# Substitutions in a nanobody against 4-carboxymuconolactone decarboxylase

Target, 4-carboxymuconolactone decarboxylase from Pseudomonadota: MKDAMERGLAVFEQLRGAERARNMADSMTDGKFGASMAALSIDFVFGSVWAREGLDRRARSLVTLGILIALRQRDELKNHVRIALTNGLSMGEIEEVMIQASVYAGFPAAHTASNAAAEVLEALEIERGSAVNGR

Starting nanobody: QVQLVESGGGLVQAGGSLRLSCGASGTISDFDEMGWYRQASGKQRELVASILSNGRTNYADSVKGRFTISRDNAKNTVYLQMNSLKPEDTAVYYCKAADVDGGTIYLYWGQGTQVTVSS

Predicted complex (target, then binder):
Amino acid sequence: MKDAMERGLAVFEQLRGAERARNMADSMTDGKFGASMAALSIDFVFGSVWAREGLDRRARSLVTLGILIALRQRDELKNHVRIALTNGLSMGEIEEVMIQASVYAGFPAAHTASNAAAEVLEALEIERGSAVNGR
Amino acid sequence: QVQLVESGGGLVQAGGSLRLSCGASGTISDFDEMGWYRQASGKQRELVASILSNGRTNYADSVKGRFTISRDNAKNTVYLQMNSLKPEDTAVYYCKAADVDGGTIYLYWGQGTQVTVSS
Repeated sequence: MKDAMERGLAVFEQLRGAERARNMADSMTDGKFGASMAALSIDFVFGSVWAREGLDRRARSLVTLGILIALRQRDELKNHVRIALTNGLSMGEIEEVMIQASVYAGFPAAHTASNAAAEVLEALEIERGSAVNGR
Repeated sequence: QVQLVESGGGLVQAGGSLRLSCGASGTISDFDEMGWYRQASGKQRELVASILSNGRTNYADSVKGRFTISRDNAKNTVYLQMNSLKPEDTAVYYCKAADVDGGTIYLYWGQGTQVTVSS
């Protein structure tokens, strides 16, 4: 039976990759400011919440994106757009999250989120369906 | 300090095949996306193919069915298998990688490798 720390590093690796997981593991023990928060992140966020089976990874990404839009967390939203793609969300589904959030978090928050998401999608060469260009 | 290095370009007759490789020098990285662009003489650089860390791919319409992008995570290398080459595929091919970390987008480009397809 894995403890939450071991499970958290495994989940983090699945979401962010092996290099980032190694860097995170190192930062938990390097004695610098932030080491305790890194350890709590792995243990709780990834090992105790993201690892739960009650919602799948896609559904967890949908919930997370909505919260980050409402809280106007631009940088973390960008990280979670990338994670959502890893978890199988399409560009169109990410756009629907922005549209849905506009109703409950307000249009300015959704617009800011949409712009941040566009930066990530463009950089990763993800295009919304291009019926006009690509026929 | 990440640098991308392309190889596998060259001269080939129409209908032939080439396989391009691109490796990252320096430390191993978890690139969120790797891909290939090309630039023909007098034209703008255009996307050829891209691949995400989860294996999801995107191709330009002009190369679908002929080109296949793949990724070897153990070697931190991306490949482009180019089949049924046409003179229109003649270009300098550039490797590209992208990372999203801490809200910052990092882009890396290779120096390019020439592909020439003769009639």

The site is mostly helical and spans three stretches of the target: R16 to R20, D75 to S90, and E119 to E127. It offers positive charges (R16, R20, K78, R82), nonpolar side chains (L85, V120, A123, L124) and an acidic loop containing E125.

Numbering is sequential along each chain, not an antibody scheme, and residues belong to the nanobody unless marked as the target's. All structures and binding changes here are computed, and none has been checked by experiment.

## I105W

What does I105W do in CDR3? It is predicted to diminish binding sharply. I105 rests against target K78, E119, V120 and A123, whereas the mutant cannot be placed reliably. The indole is probably too large for this space.

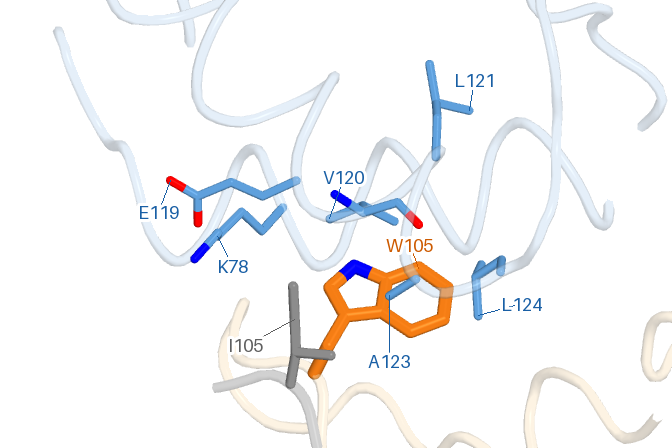
I105W overlaid on the parent's pose near target K78, E119, V120 and A123, with the old side chain gray, the new one orange and target residues blue. The close-ups each come from a single predicted structure, whose polar contacts are dashed; only those that persist from model to model count as bonds in the text.

## E33L/K96R

How does E33L/K96R, spanning CDR1 and CDR3, fare? It scores below the parent sequence. L33 still touches target L124 and removes a negative charge near target E125. R96 keeps the salt bridge to that glutamate but loses lysine's hydrogen bond to the target A123 backbone, while V100 slips off target R82. These losses may outweigh any relief of repulsion, though neither substitution is tested alone.

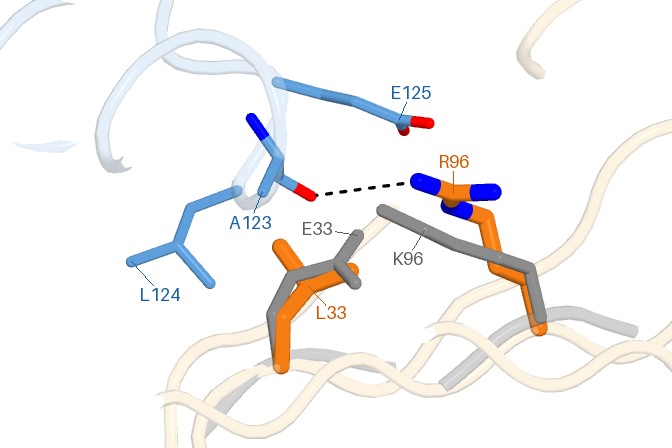
E33L/K96R beside target A123, L124 and E125.

## V100Y

What follows from V100Y in CDR3? Computed binding goes down steeply. V100 sits among target K78, R82 and V120, and its backbone hydrogen-bonds to target R20. No dependable arrangement emerges with tyrosine, suggesting that this spot needs a compact side chain.

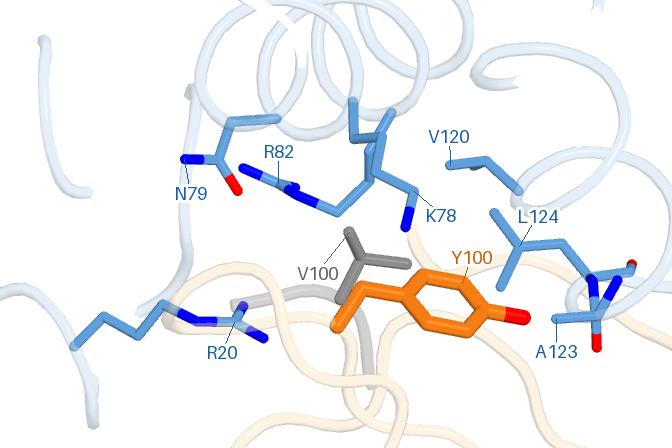
V100Y overlaid on the parent's pose among target R20, K78, R82 and V120.

## S53Y

How does the complex respond to S53Y in CDR2? The mutant is predicted to bind better and becomes the parent sequence. Serine only grazes target T86, while tyrosine lies against target G17 and hydrogen-bonds to the target A18 backbone. Glycine leaves its backbone exposed, which plausibly suits a flat ring long enough to reach it.

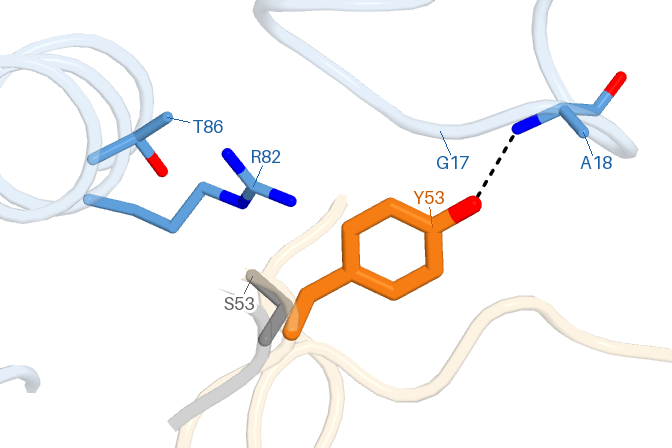
S53Y with target G17, A18, R82 and T86.

## G102T/G103S

What happens when G102T/G103S replaces adjacent CDR3 glycines? The pair is predicted to destabilize the complex. The backbones of G102 and G103 hydrogen-bond to target N79 and K78, respectively. Their replacements lose those bonds and touch target D75 instead, perhaps because the loop can no longer turn the same way.

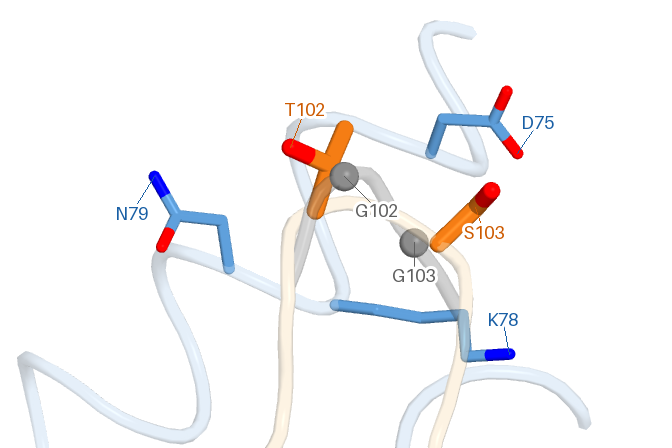
G102T/G103S near target D75, K78 and N79.

## S50Y/L52A

What is the effect of S50Y/L52A in CDR2? This mutant is predicted to bind far worse. In the parent, S50 brushes target E125 and L52 leans on target I126; the mutant's position is uncertain. Crowding by tyrosine, lost leucine packing, or both could be responsible.

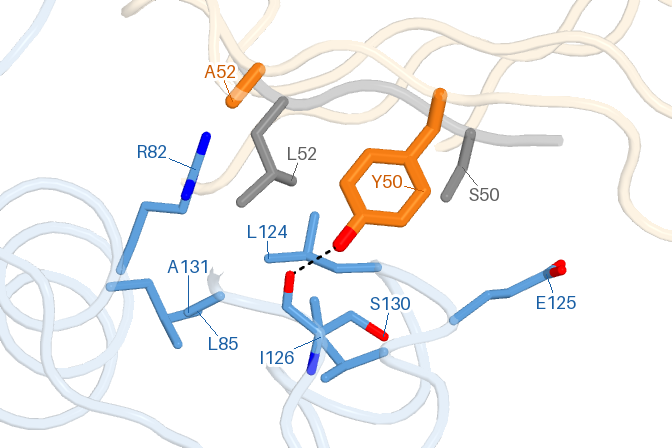
S50Y/L52A near target L124, E125 and I126.

## L52F

Where does L52F leave the design? Computed binding is essentially unchanged, and the parent keeps leucine. The ring trades target I126 for target R82 and L85, while N54 loses its packing and hydrogen bond with target T86. Gains and losses appear to cancel.

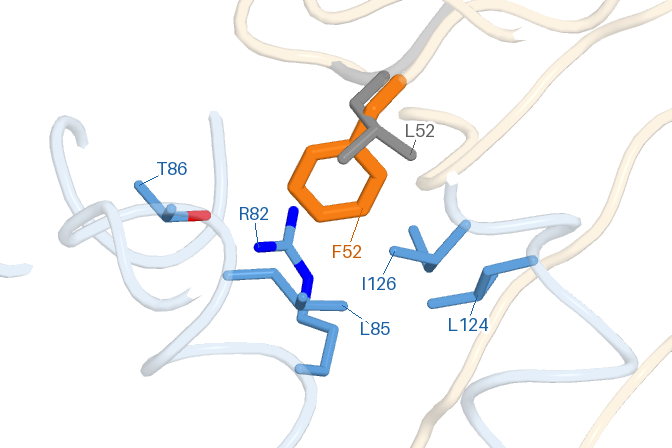
L52F among target R82, L85, T86 and I126.

## R56S

What comes of R56S in CDR2? It is predicted to diminish binding. Arginine hydrogen-bonds to the backbone of target L85 and L89, which serine seems too short to reach. N54 picks up a bond to target L85, apparently without making up the difference.

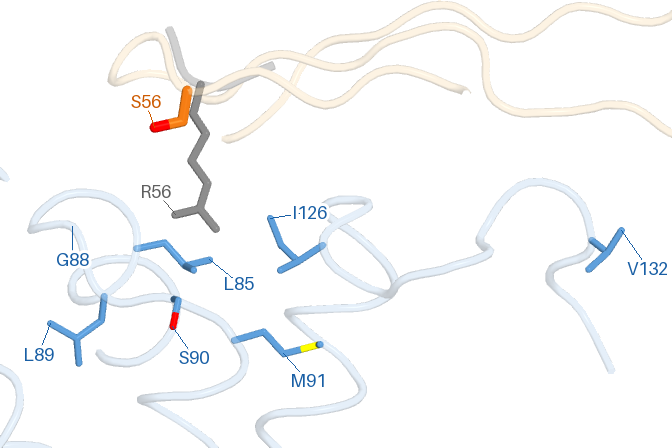
R56S beside target L85 and L89.

## N58D/G103D

How does N58D/G103D, in CDR2 and CDR3, compare? It scores far below the parent sequence. N58 hydrogen-bonds to the target E125 backbone and touches target S130, and the G103 backbone bonds to target K78. The mutant yields no trustworthy complex. Repulsion from target E125 and a constrained CDR3 turn are both plausible causes.

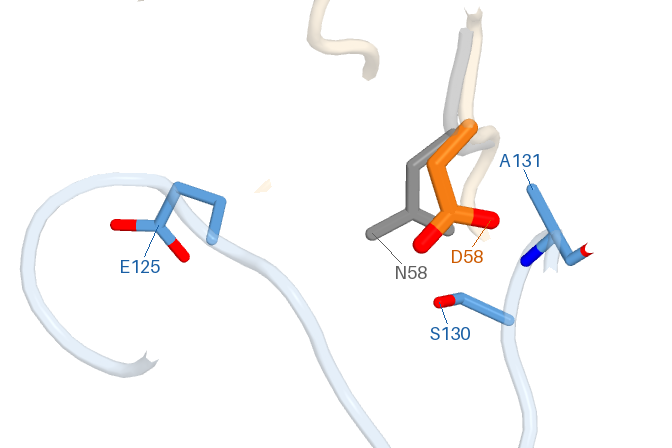
N58D overlaid on the parent's pose near target E125, S130 and A131.

## K96R/I105T

What does K96R/I105T do in CDR3? It is predicted to destabilize the complex severely. K96 normally links target A123 and E125, and I105 covers the surface around target V120, but this mutant has no settled placement. Arginine may fit less well, and threonine offers less nonpolar surface; their shares cannot be separated.

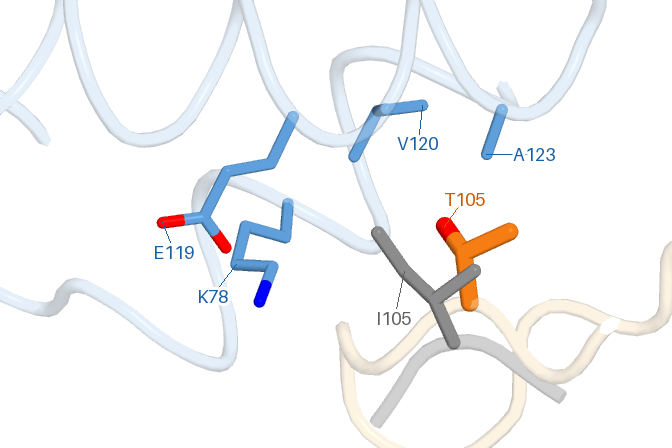
I105T overlaid on the parent's pose near target K78, E119, V120 and A123.

## L107P

What about L107P, late in CDR3? Computed binding goes far down. Leucine only skims target A123, so lost contact hardly explains why the mutant cannot be positioned with confidence. Proline lacks an amide hydrogen and restricts the backbone, which may distort the loop.

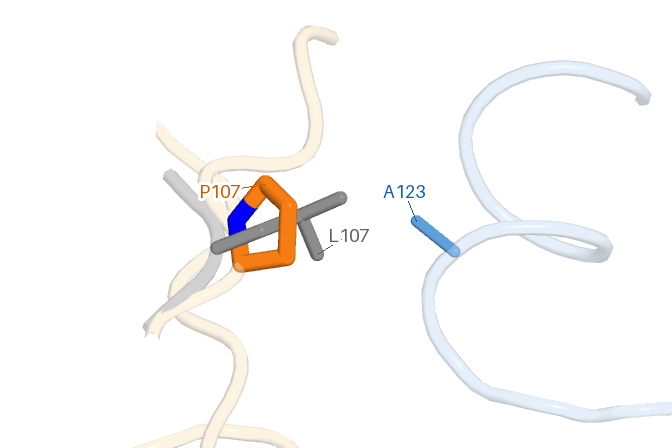
L107P overlaid on the parent's pose beside target A123.

## E33G/G102N

How does E33G/G102N, in CDR1 and CDR3, turn out? It is predicted to boost binding, and both substitutions carry forward. G33 retains little of glutamate's contact with target L124, which L52 now reaches. N102 preserves the backbone bond to target N79, and D101 gains a salt bridge to target R20, although N54 loses packing on target T86. Removing glutamate may make room and ease repulsion near target E125, but this mutant isolates neither substitution.

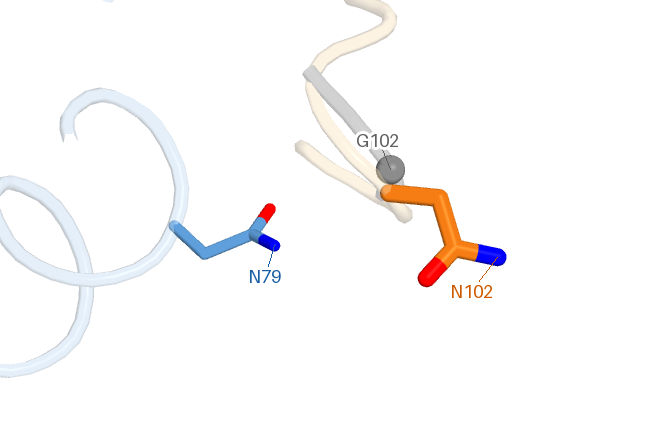
G102N beside target N79.

## D32N

What results from D32N in CDR1? The mutant is predicted to bind much worse. Aspartate forms salt bridges with target R20 and R82, whereas asparagine merely rests against target R82 and L124. The side chains are nearly equal in size, so the lost charge is the likely cause.

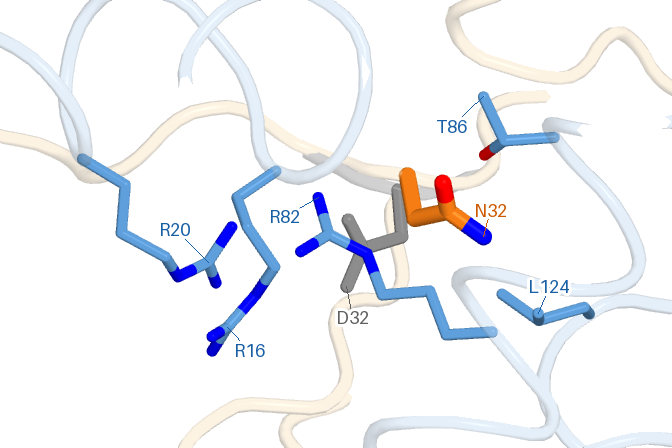
D32N among target R20, R82 and L124.

## Y53S/R56N

How does Y53S/R56N fare in CDR2? Computed binding goes down sharply. S53 gives up tyrosine's hold on target G17 and A18, and N56 loses arginine's bonds to the backbone of target L85 and L89. The earlier single substitutions at these positions suggest that both losses matter.

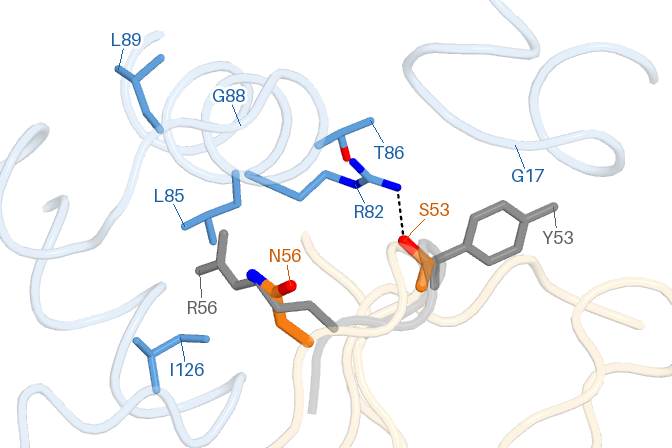
Y53S/R56N with target G17, L85, T86 and L89.

## L52F/Y106S

What happens with L52F/Y106S, in CDR2 and CDR3? The pair is predicted to stabilize the complex and enters the parent sequence. F52 leaves target I126 for target R82 and L85 while staying on target L124. D30 gains a backbone bond to target R20, and D99 loses its salt bridge there.

Neither residue at position 106 consistently touches the target, and L52F alone is neutral in an earlier parent. The ring may fit better alongside G33, or S106 may act indirectly; the contacts do not decide.

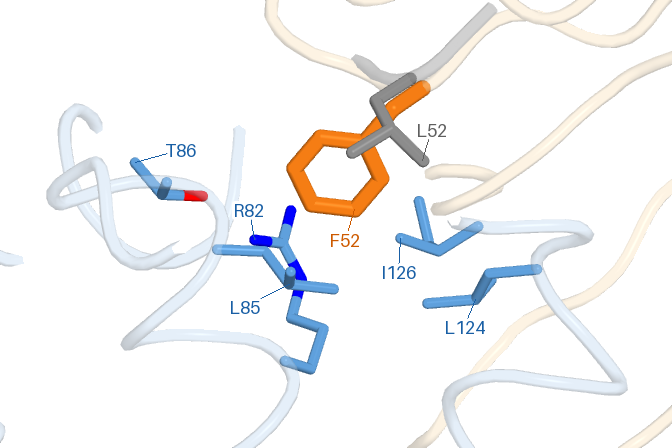
L52F among target R82, L85, L124 and I126.

## N102G

What does the CDR3 reversion N102G do? It scores about level with the parent sequence, so N102 stays. Either residue bonds to target N79 through its backbone, although G103 loses its own bond there in the mutant. Asparagine seems dispensable here, which points to E33G as the likelier source of their joint gain.

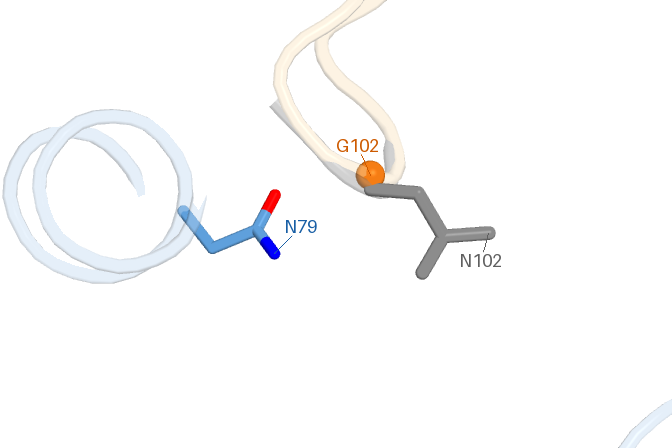
N102G next to target N79.

## S29L

What is the effect of S29L in CDR1? Computed binding holds steady, and the parent keeps serine. Both side chains only graze target E19, so leucine presumably finds little surface to bury.

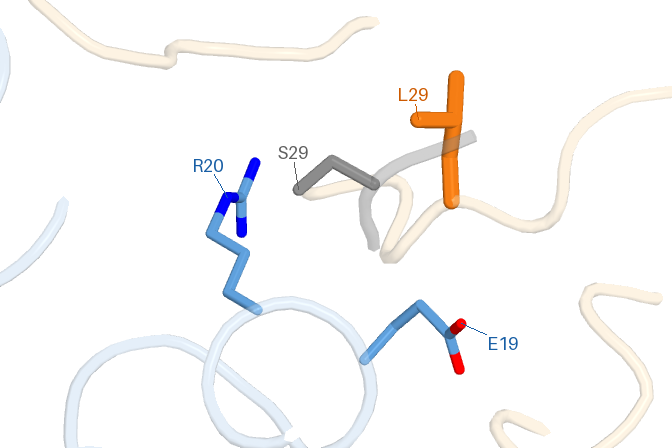
S29L near target E19 and R20.

## D99A

How does D99A in CDR3 compare? It scores above the parent sequence and is kept. D99 has already lost its salt bridge to target R20, and alanine makes similarly faint contact, so the contacts do not explain the gain. Removing an unpaired charge may lower the cost of shedding water on binding.

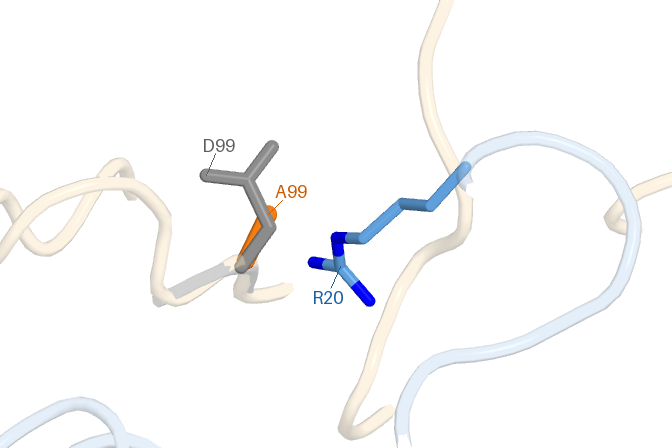
D99A beside target R20.

## The resulting design

The best design carries E33G/L52F/S53Y/D99A/G102N/Y106S. It is predicted to bind far better than the starting nanobody, with a confidently modelled interface.

Final sequence: QVQLVESGGGLVQAGGSLRLSCGASGTISDFDGMGWYRQASGKQRELVASIFYNGRTNYADSVKGRFTISRDNAKNTVYLQMNSLKPEDTAVYYCKAAAVDNGTISLYWGQGTQVTVSS

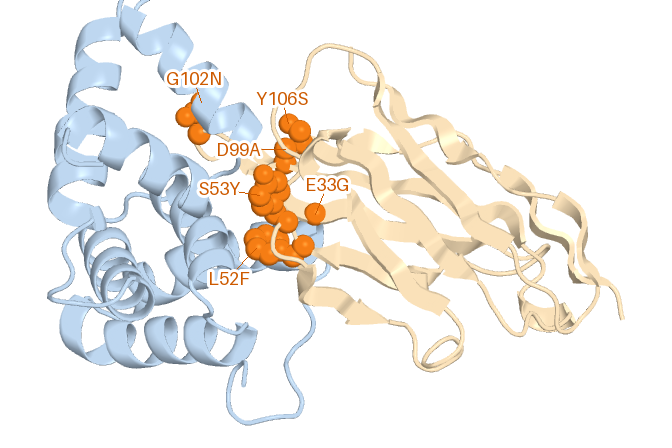
The whole final complex, with the target pale blue, the nanobody pale orange and side chains that differ from the start as orange spheres.

## What this target wants from a binder

The predictions favor charges with direct partners: above all D32 against target R20 and R82, along with D101 against target R16 and R20, and K96 against target E125. Y37, L47, S50 and N58 also surround that glutamate.

They favor compact nonpolar side chains at 100 and 105, near target V120, and leucine or phenylalanine at 52. Exposed target backbone suits hydrogen-bonding partners: D30 and Y53 near target A18, and a long donor such as R56, though its bonds are not evident in the final model. The CDR3 turn at 102 and 103 needs to present its backbone to target K78 and N79, as it does with glycine or asparagine followed by glycine. Small, uncharged residues appear to suit 33 and 99.

The predictions disfavor large aromatics at 100 or 105, neutralizing D32, shortening Y53 or R56, and proline at 107. Tyrosine at 50, arginine at 96, aspartate at 58 and replacing G103 also look unfavorable, though that evidence comes only from paired substitutions.